Nanobody design against a Burkholderiales surface antigen domain

This site is mostly exposed strand, with loops alongside, and it mixes positive, negative and uncharged side chains. A binder must pay for stripping water from such a surface by matching its shape and finding partners for its polar groups. The target is a surface antigen domain-containing protein from Burkholderiales, and the binder is a nanobody. All structures and outcomes here are computed, and none has been checked by experiment.

Target sequence: MKRFLTIMVLLGGVATSVQAQSNLRFLQNTPISKFKGADTELLTKALNQALDTGEDGTPVTWKNNDTGSSGSITPSKDPEGRSNCRKALVKNRHQKLYNATEAVFCKANDKWKLVSN

Starting nanobody: QVQLVESGGGLVQAGGSLRLACIASGRSISGDAMAWFRQAPGKEREFVAAISANGLNTYYGESVKGRFTISRDNAKNTVYLQMNRLKPEDTAVYFCAADFLGGGDPPDPSDYDFWGQGTQVTVSS

The two are predicted to dock like this:
């Protein structure tokens, strides 16, 4: 599972580029360490949806009943006011394991790249 | 993770009002969707009200709509339930609940990850 490894491969998957693997490291936590490839695909889709078209303050959720994994991404304004950037509150859940991390993403070449977390 | 503690319950006459508070500790609940449920003796747990993380969307059970108001104060890490025009059938233990991800179905108790111990509300006729 390595074909689209830029921003959208944030977890367990791999990237054709080191950037996609680097982006997954900010989400490494106890729930994410349990995610399977299907979970990573759902997370990446929700992340792109939240950053591309999501309303500030409204979570975009995903769920995989087969694995017991789920999460949400809540977009908000970039704290530095950069027009090509958004902050995301990334919440991950696997069964009874929970984690929340804030991270800032900026769009470059039509792809969201992690800038800081 | 988060501990939810309800307060403000008690005995009140029919037609009266009470305000419940749910105070969270251990972490901020500003990113959670929050709800109140209630359970009378011998009955199933019933949805009362829910409020979205940003406070802009509220939801009410049909039996309390127009009488109860849910609100939140994220600076105090607290959710409130204002209960007006109370009826004997409102007598129950009231529970505060938190939906960690914030996108669940508000009336579905299975979408809430954390629960308080409850506070008793008794409405006498």
């Amino acid at each position: 599972m390595k074909r689209f490894l830029t921003i959208m491969v944030l977890l367990g998957g791999v990237a054709t580029s080191v950037q996609a693997q680097s982006n997954l490291r900010f989400l490494q936590n106890t729930p994410i360490s349990k995610f399977k490839g299907a979970d990573t695909e759902l997370l990446t889709k929700a992340l792109n949806q939240a950053l591309d078209t999501g309303e500030d303050g409204t979570p975009v959720t995903w769920k995989n009943n087969d694995t017991g994994s789920s999460g949400s991404i809540t977009p908000s304004k970039d704290p530095e006011g950069r027009s090509n950037c958004r902050k995301a509150l990334v919440k991950n859940r696997h069964q009874k394991l929970y984690n929340a991390t804030e991270a800032v993403f900026c769009k470059a070449n039509d792809k969201w790249k992690l800038v800081s977390n | 993770q988060v501990q939810l503690v309800e307060s403000g319950g008690g005995l009140v006459q029919a037609g009266g009002s009470l305000r419940l508070a749910c105070i969270a500790s251990g972490r901020s609940i500003s990113g959670d969707a929050m709800a109140w449920f209630r359970q009378a003796p011998g009955k199933e747990r019933e949805f009362v009200a829910a409020i979205s993380a940003n406070g802009l969307n509220t939801y009410y059970g049909e039996s309390v709509k127009g009488r109860f108001t849910i609100s939140r104060d994220n600076a105090k890490n607290t959710v409130y339930l204002q209960m007006n025009r109370l009826k004997p059938e409102d007598t129950a233990v009231y529970f505060c609940a938190a939906d960690f991800l914030g996108g669940g179905d508000p009336p579905d108790p299975s979408d809430y990850d954390f629960w308080g111990q409850g506070t008793q509300v008794t409405v006498s006729s």

Numbering runs sequentially along each chain and follows no antibody scheme. Every swap is in the binder, and each design is compared with the working design, the best so far.

1. Is it true that F100->N + L101->F + F114->M would leave binding unaffected? Prediction: No, binding drops sharply. In the starting CDR3, F100 rests against target K91 and Y98, L101 lies across target S70, G71, S72 and K91, and F114 meets target Y98. F100 and L101 also make backbone hydrogen bonds to target K91 and S72, respectively. The variant has no reliable modelled placement. Disturbed packing is a likely cause, but no single swap can be blamed.

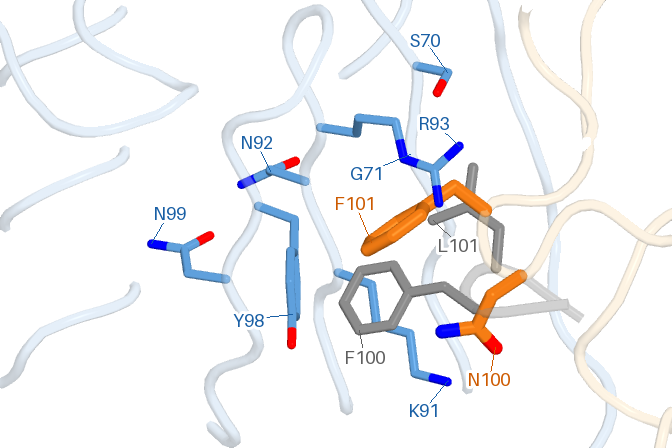
L101->F and F100->N near target S70, K91 and Y98, with old side chains gray, new ones orange and target residues blue. Each close-up shows one of several predicted models, with close polar atoms joined by dashes; a bond that most other predictions lack is treated as absent in the text.

2. Would F100->W + L101->D + G102->F bind any differently from the working design? Prediction: Yes, far more weakly. Two CDR3 positions gain bulk, including G102, which only grazes target P59, while a charge replaces the leucine lying on the strand. Crowding or burial of that charge could be responsible, but the modelled complex is too uncertain to say.

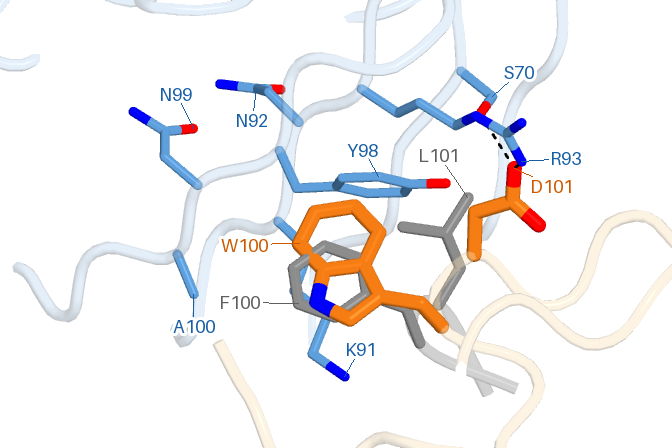
F100->W and L101->D beside target S70, K91, R93 and Y98.

3. Does G102->D reduce affinity for the target? Prediction: No, it raises it. Aspartate settles against target P59, which glycine hardly reached, and binder F100 gains contact with target N99. No salt bridge appears, so the benefit probably comes from a closer fit. The working design now carries D102.

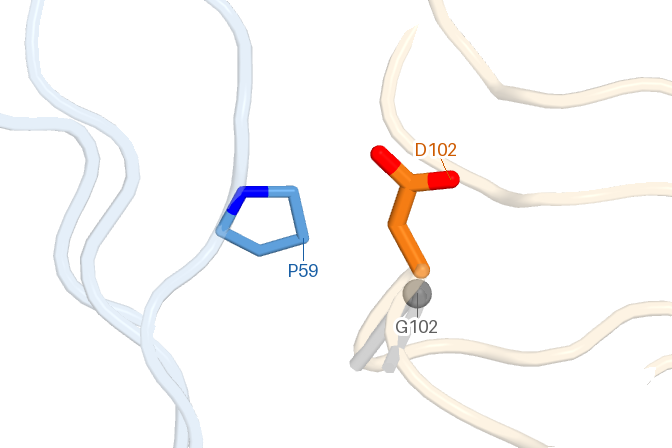
G102->D next to target P59.

4. Is the N54->H + G103->F + D113->F variant a stronger binder? Prediction: No, it is much weaker. In the working design, N54 in CDR2 hydrogen-bonds to the backbone of target G57, and G103 skims target P59 and T61. D113 forms a salt bridge with target R93 and both hydrogen-bonds to and leans on target Y98. With rings at all three positions, no dependable complex emerges, and their separate effects are unknown.

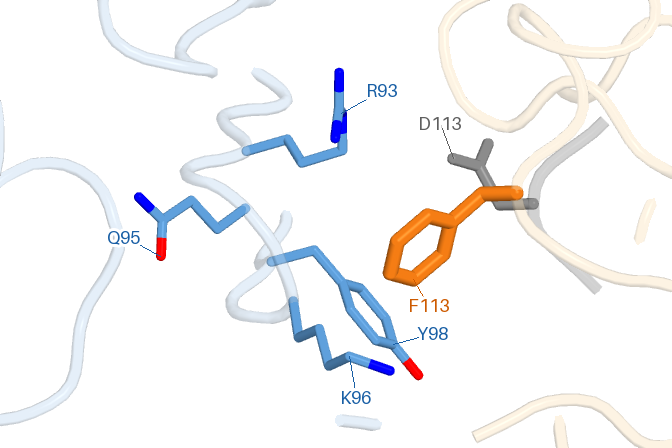
D113->F near target R93 and Y98.

5. If the working design acquires G31->S + L101->F + F114->E, which way does binding move? Prediction: Steeply downward. G31 in CDR1 had a backbone hydrogen bond to target K91, which serine could in principle keep. The other swaps put a ring where leucine met the strand and a charge where phenylalanine met target Y98. Those seem the likelier trouble, though the variant's position on the target is unresolved.

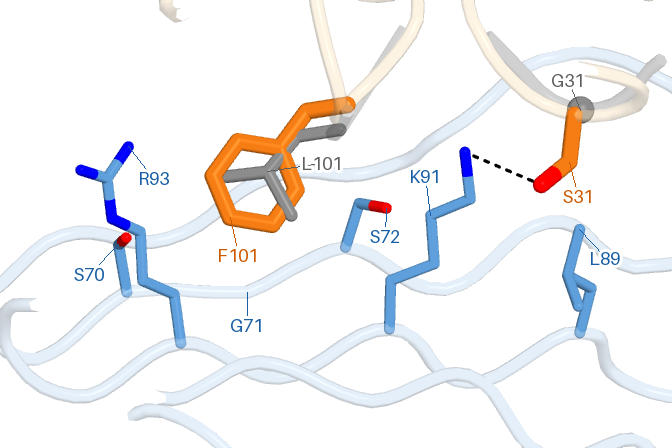
L101->F and G31->S around target S70, S72, L89 and K91.

6. Judge the D32->Q variant: does binding drop? Prediction: Yes, heavily. D32 in CDR1 forms a salt bridge with target K91, whereas neutral glutamine scarcely reaches that lysine. Binder N54 also loses its hydrogen bond to target G57. The charge pair may therefore help seat the neighbouring loop too.

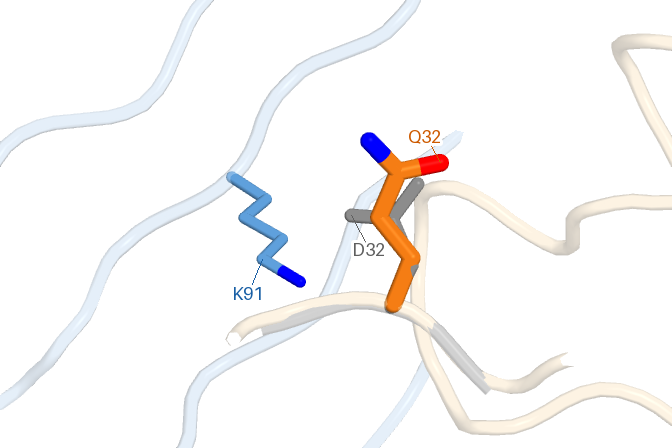
D32->Q beside target K91.

7. Is it true that L101->W would leave binding unaffected? Prediction: No, binding falls a long way. This swap alone leaves the nanobody without a credible placement. Leucine lies close to the strand at target S70, G71 and S72, and a broad, rigid indole probably cannot fit there while preserving the backbone hydrogen bond to S72.

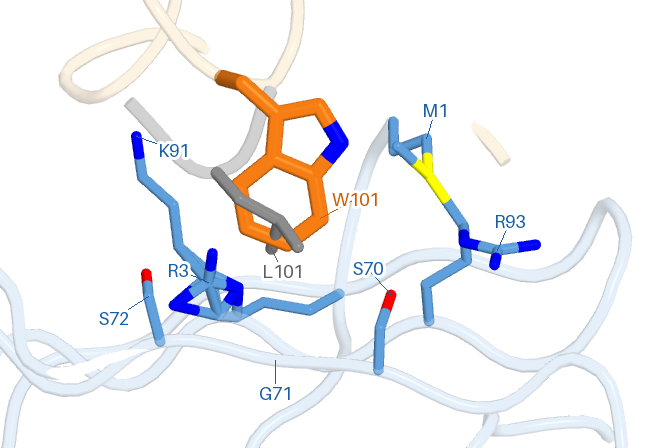
L101->W near target S70, G71, S72, K91 and R93.

8. Would D102->G + P106->V + S110->D bind any differently from the working design? Prediction: Yes, more weakly. Returning to glycine gives up most of the contact with target P59. Binder positions 106 and 110 have no lasting target contact before or after. The loss agrees with design 3, although the other swaps could alter the shape of CDR3.

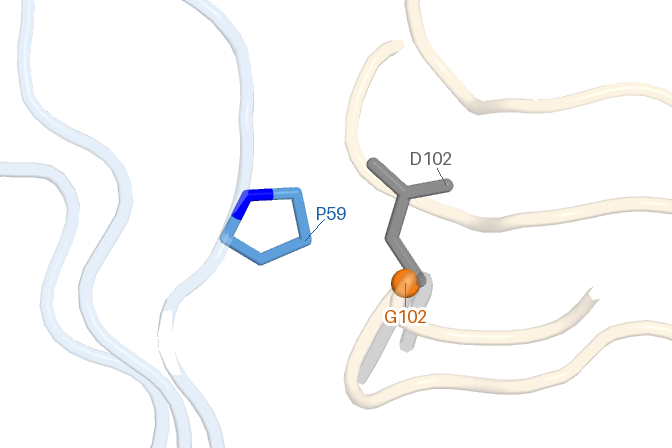
D102->G next to target P59.

9. Does G103->Y reduce affinity? Prediction: Yes, greatly. Glycine only brushes target P59 and T61, and with tyrosine no trustworthy complex is found. There may be little room here, or CDR3 may need a backbone bend that glycine makes easily.

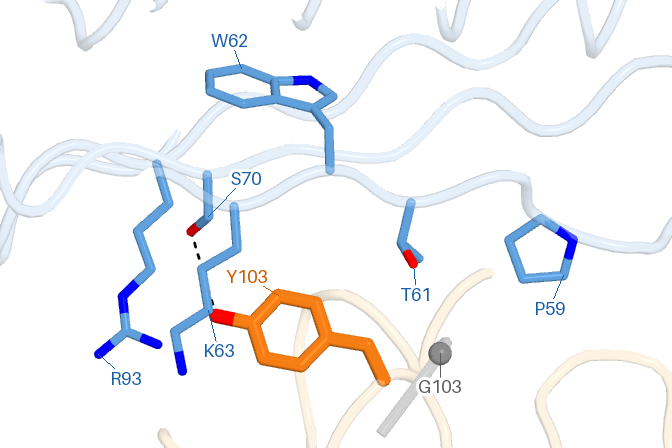
G103->Y near target P59, T61 and K63.

10. Is the L56->R variant a stronger binder? Prediction: Yes, it is stronger. The leucine in CDR2 made no consistent contact. Arginine forms a salt bridge with target E55 and a hydrogen bond to the backbone of target D56. Its long, positive side chain appears well suited to this acidic loop, and R56 joins the working design.

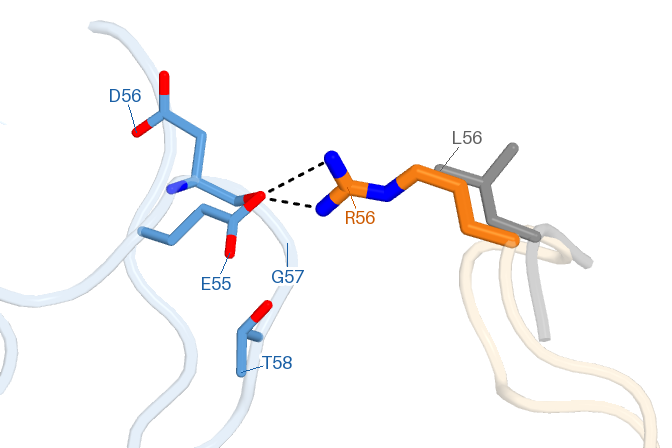
L56->R beside target E55, D56 and G57.

11. If the working design acquires D113->L, which way does binding move? Prediction: Far downward. Leucine touches target R93 and Y98 but can make neither the salt bridge nor the hydrogen bond. Binder D32 also loses its pairing with target K91. A new salt bridge from binder D111 to target K63 evidently does not compensate.

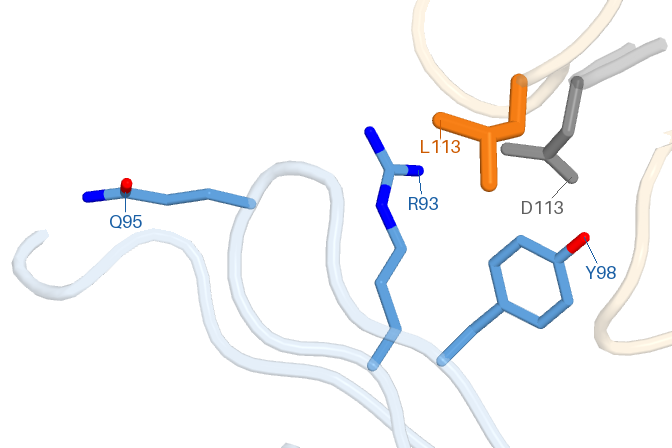
D113->L near target R93 and Y98.

12. Judge the G31->S + P109->E + D111->E variant: does binding drop? Prediction: No, it climbs. S31 keeps the backbone hydrogen bond to target K91 and adds another hydrogen bond to the same residue. In CDR3, E111 reaches target K63 for a salt bridge that the shorter aspartate lacks in the working design. Position 109 stays free of stable contact. Either new bond could explain the gain, and all three swaps are carried forward.

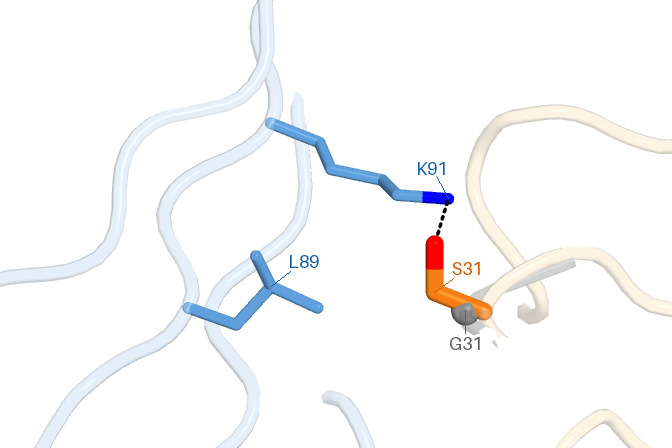
G31->S beside target L89 and K91.

13. Is it true that L101->V would leave binding unaffected? Prediction: No, binding drops a great deal. Valine keeps the backbone hydrogen bond to target S72 and touches target G71 and R93, but no longer packs against S70, S72 or K91. Gains elsewhere, including a salt bridge from binder D99 to target R93, do not rescue it. Leucine's shape seems to matter beyond its hydrophobicity.

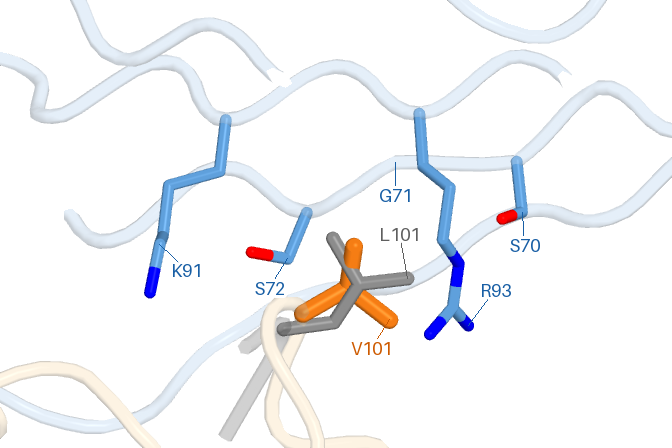
L101->V among target S70, G71, S72, K91 and R93.

14. Would D113->Y bind any differently from the working design? Prediction: Yes, much more weakly. Tyrosine rests on target Y98, but the hydrogen bond to that residue and the salt bridge to target R93 are gone. As with leucine, packing seems a poor substitute for the carboxylate.

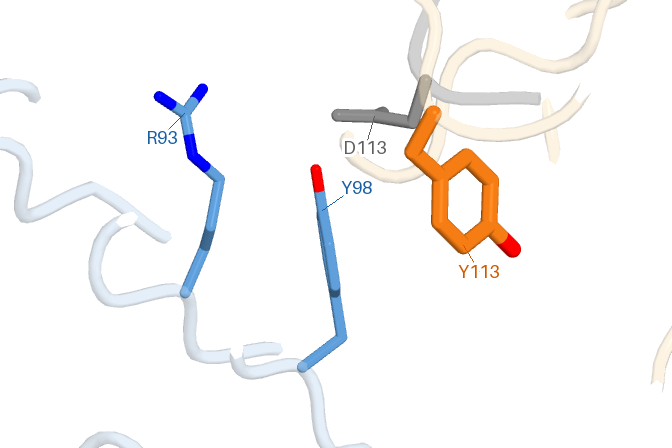
D113->Y beside target R93 and Y98.

15. Does S31->G + R56->L + D102->G reduce affinity? Prediction: Yes, severely. These reversions remove the extra hydrogen bond to target K91, both bonds to the target's E55 and D56, and most contact with target P59. Binder F100 leaves target N99, and binder R27 comes near the like charge of target K91. The losses probably add up, though their shares cannot be separated.

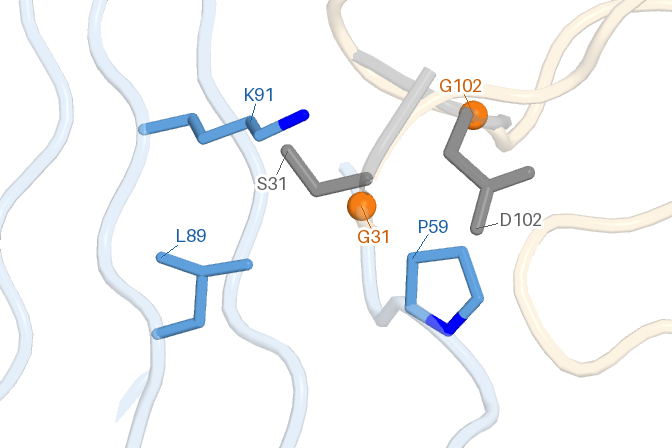
S31->G and D102->G near target K91, L89 and P59.

16. Is the G103->D variant a stronger binder? Prediction: No, it is far weaker. Aspartate makes fuller contact with target T61, but binder L101 loses its backbone hydrogen bond to target S72 and binder F100 leaves target N99. Binder N54 switches from target G57 to T58, and binder R27 approaches target K91, another positive charge. Taken with design 9, this suggests that a side chain here unseats the loop.

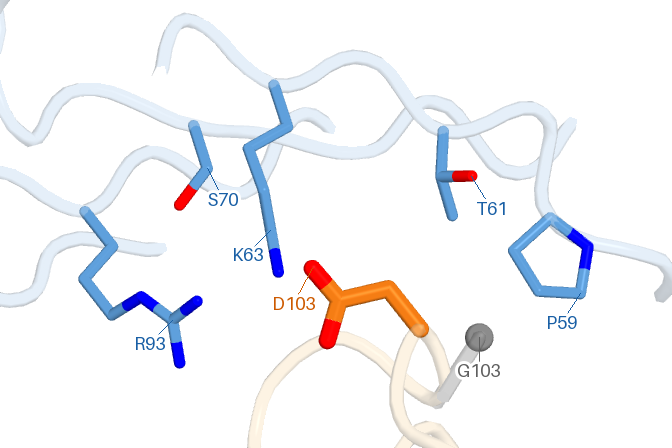
G103->D near target P59, T61 and K63.

17. If the working design acquires L101->I, which way does binding move? Prediction: Sharply downward. Isoleucine touches target G71, K91 and R93, but loses the packing on S70 and S72 and the backbone hydrogen bond to S72. Binder S31 gains some packing on target K91, apparently too little to help. Isoleucine is the same size as leucine but, like valine, branches next to the backbone, which may spoil the fit against the strand.

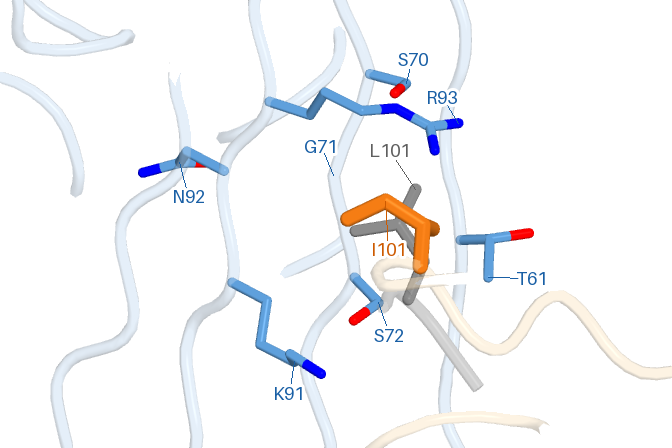
L101->I among target S70, G71, S72, K91 and R93.

The best overall is design 12, which carries G31->S + L56->R + G102->D + P109->E + D111->E. It has a confidently modelled interface and is predicted to bind far better than the starting nanobody.

Final sequence: QVQLVESGGGLVQAGGSLRLACIASGRSISSDAMAWFRQAPGKEREFVAAISANGRNTYYGESVKGRFTISRDNAKNTVYLQMNRLKPEDTAVYFCAADFLDGGDPPDESEYDFWGQGTQVTVSS

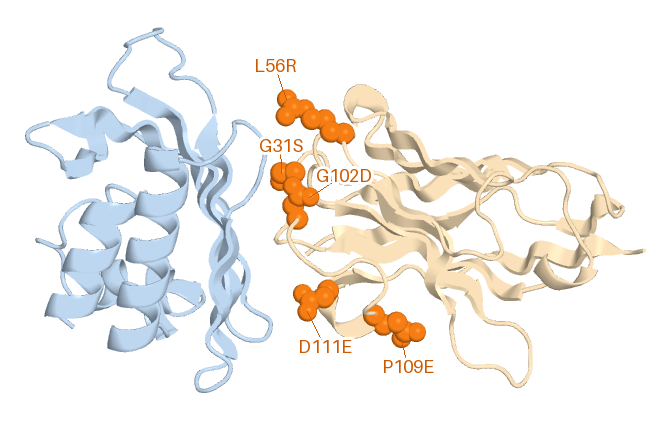
The whole final complex, with the target pale blue, the binder pale orange and side chains that differ from the start as orange spheres.

For this target, the predictions favor a closely fitted CDR3 surrounded by matched charges. Binder position 101 needs leucine against target S70, G71, S72 and K91, and position 103 does best as glycine. Binder F100 and F114 supply aromatic packing on target Y98, although neither is changed alone. Acidic side chains suit binder positions 32 and 113, opposite target K91 and R93.

Around this core, the predictions favor binder R56 at the target's acidic loop and binder D102 against target P59. Binder S31 at target K91 and binder E111 at target K63 look useful, but their gain comes as a group with E109. The changes to avoid are a larger or differently branched side chain at 101, an added side chain at 103, and loss of the negative charge at 32 or 113.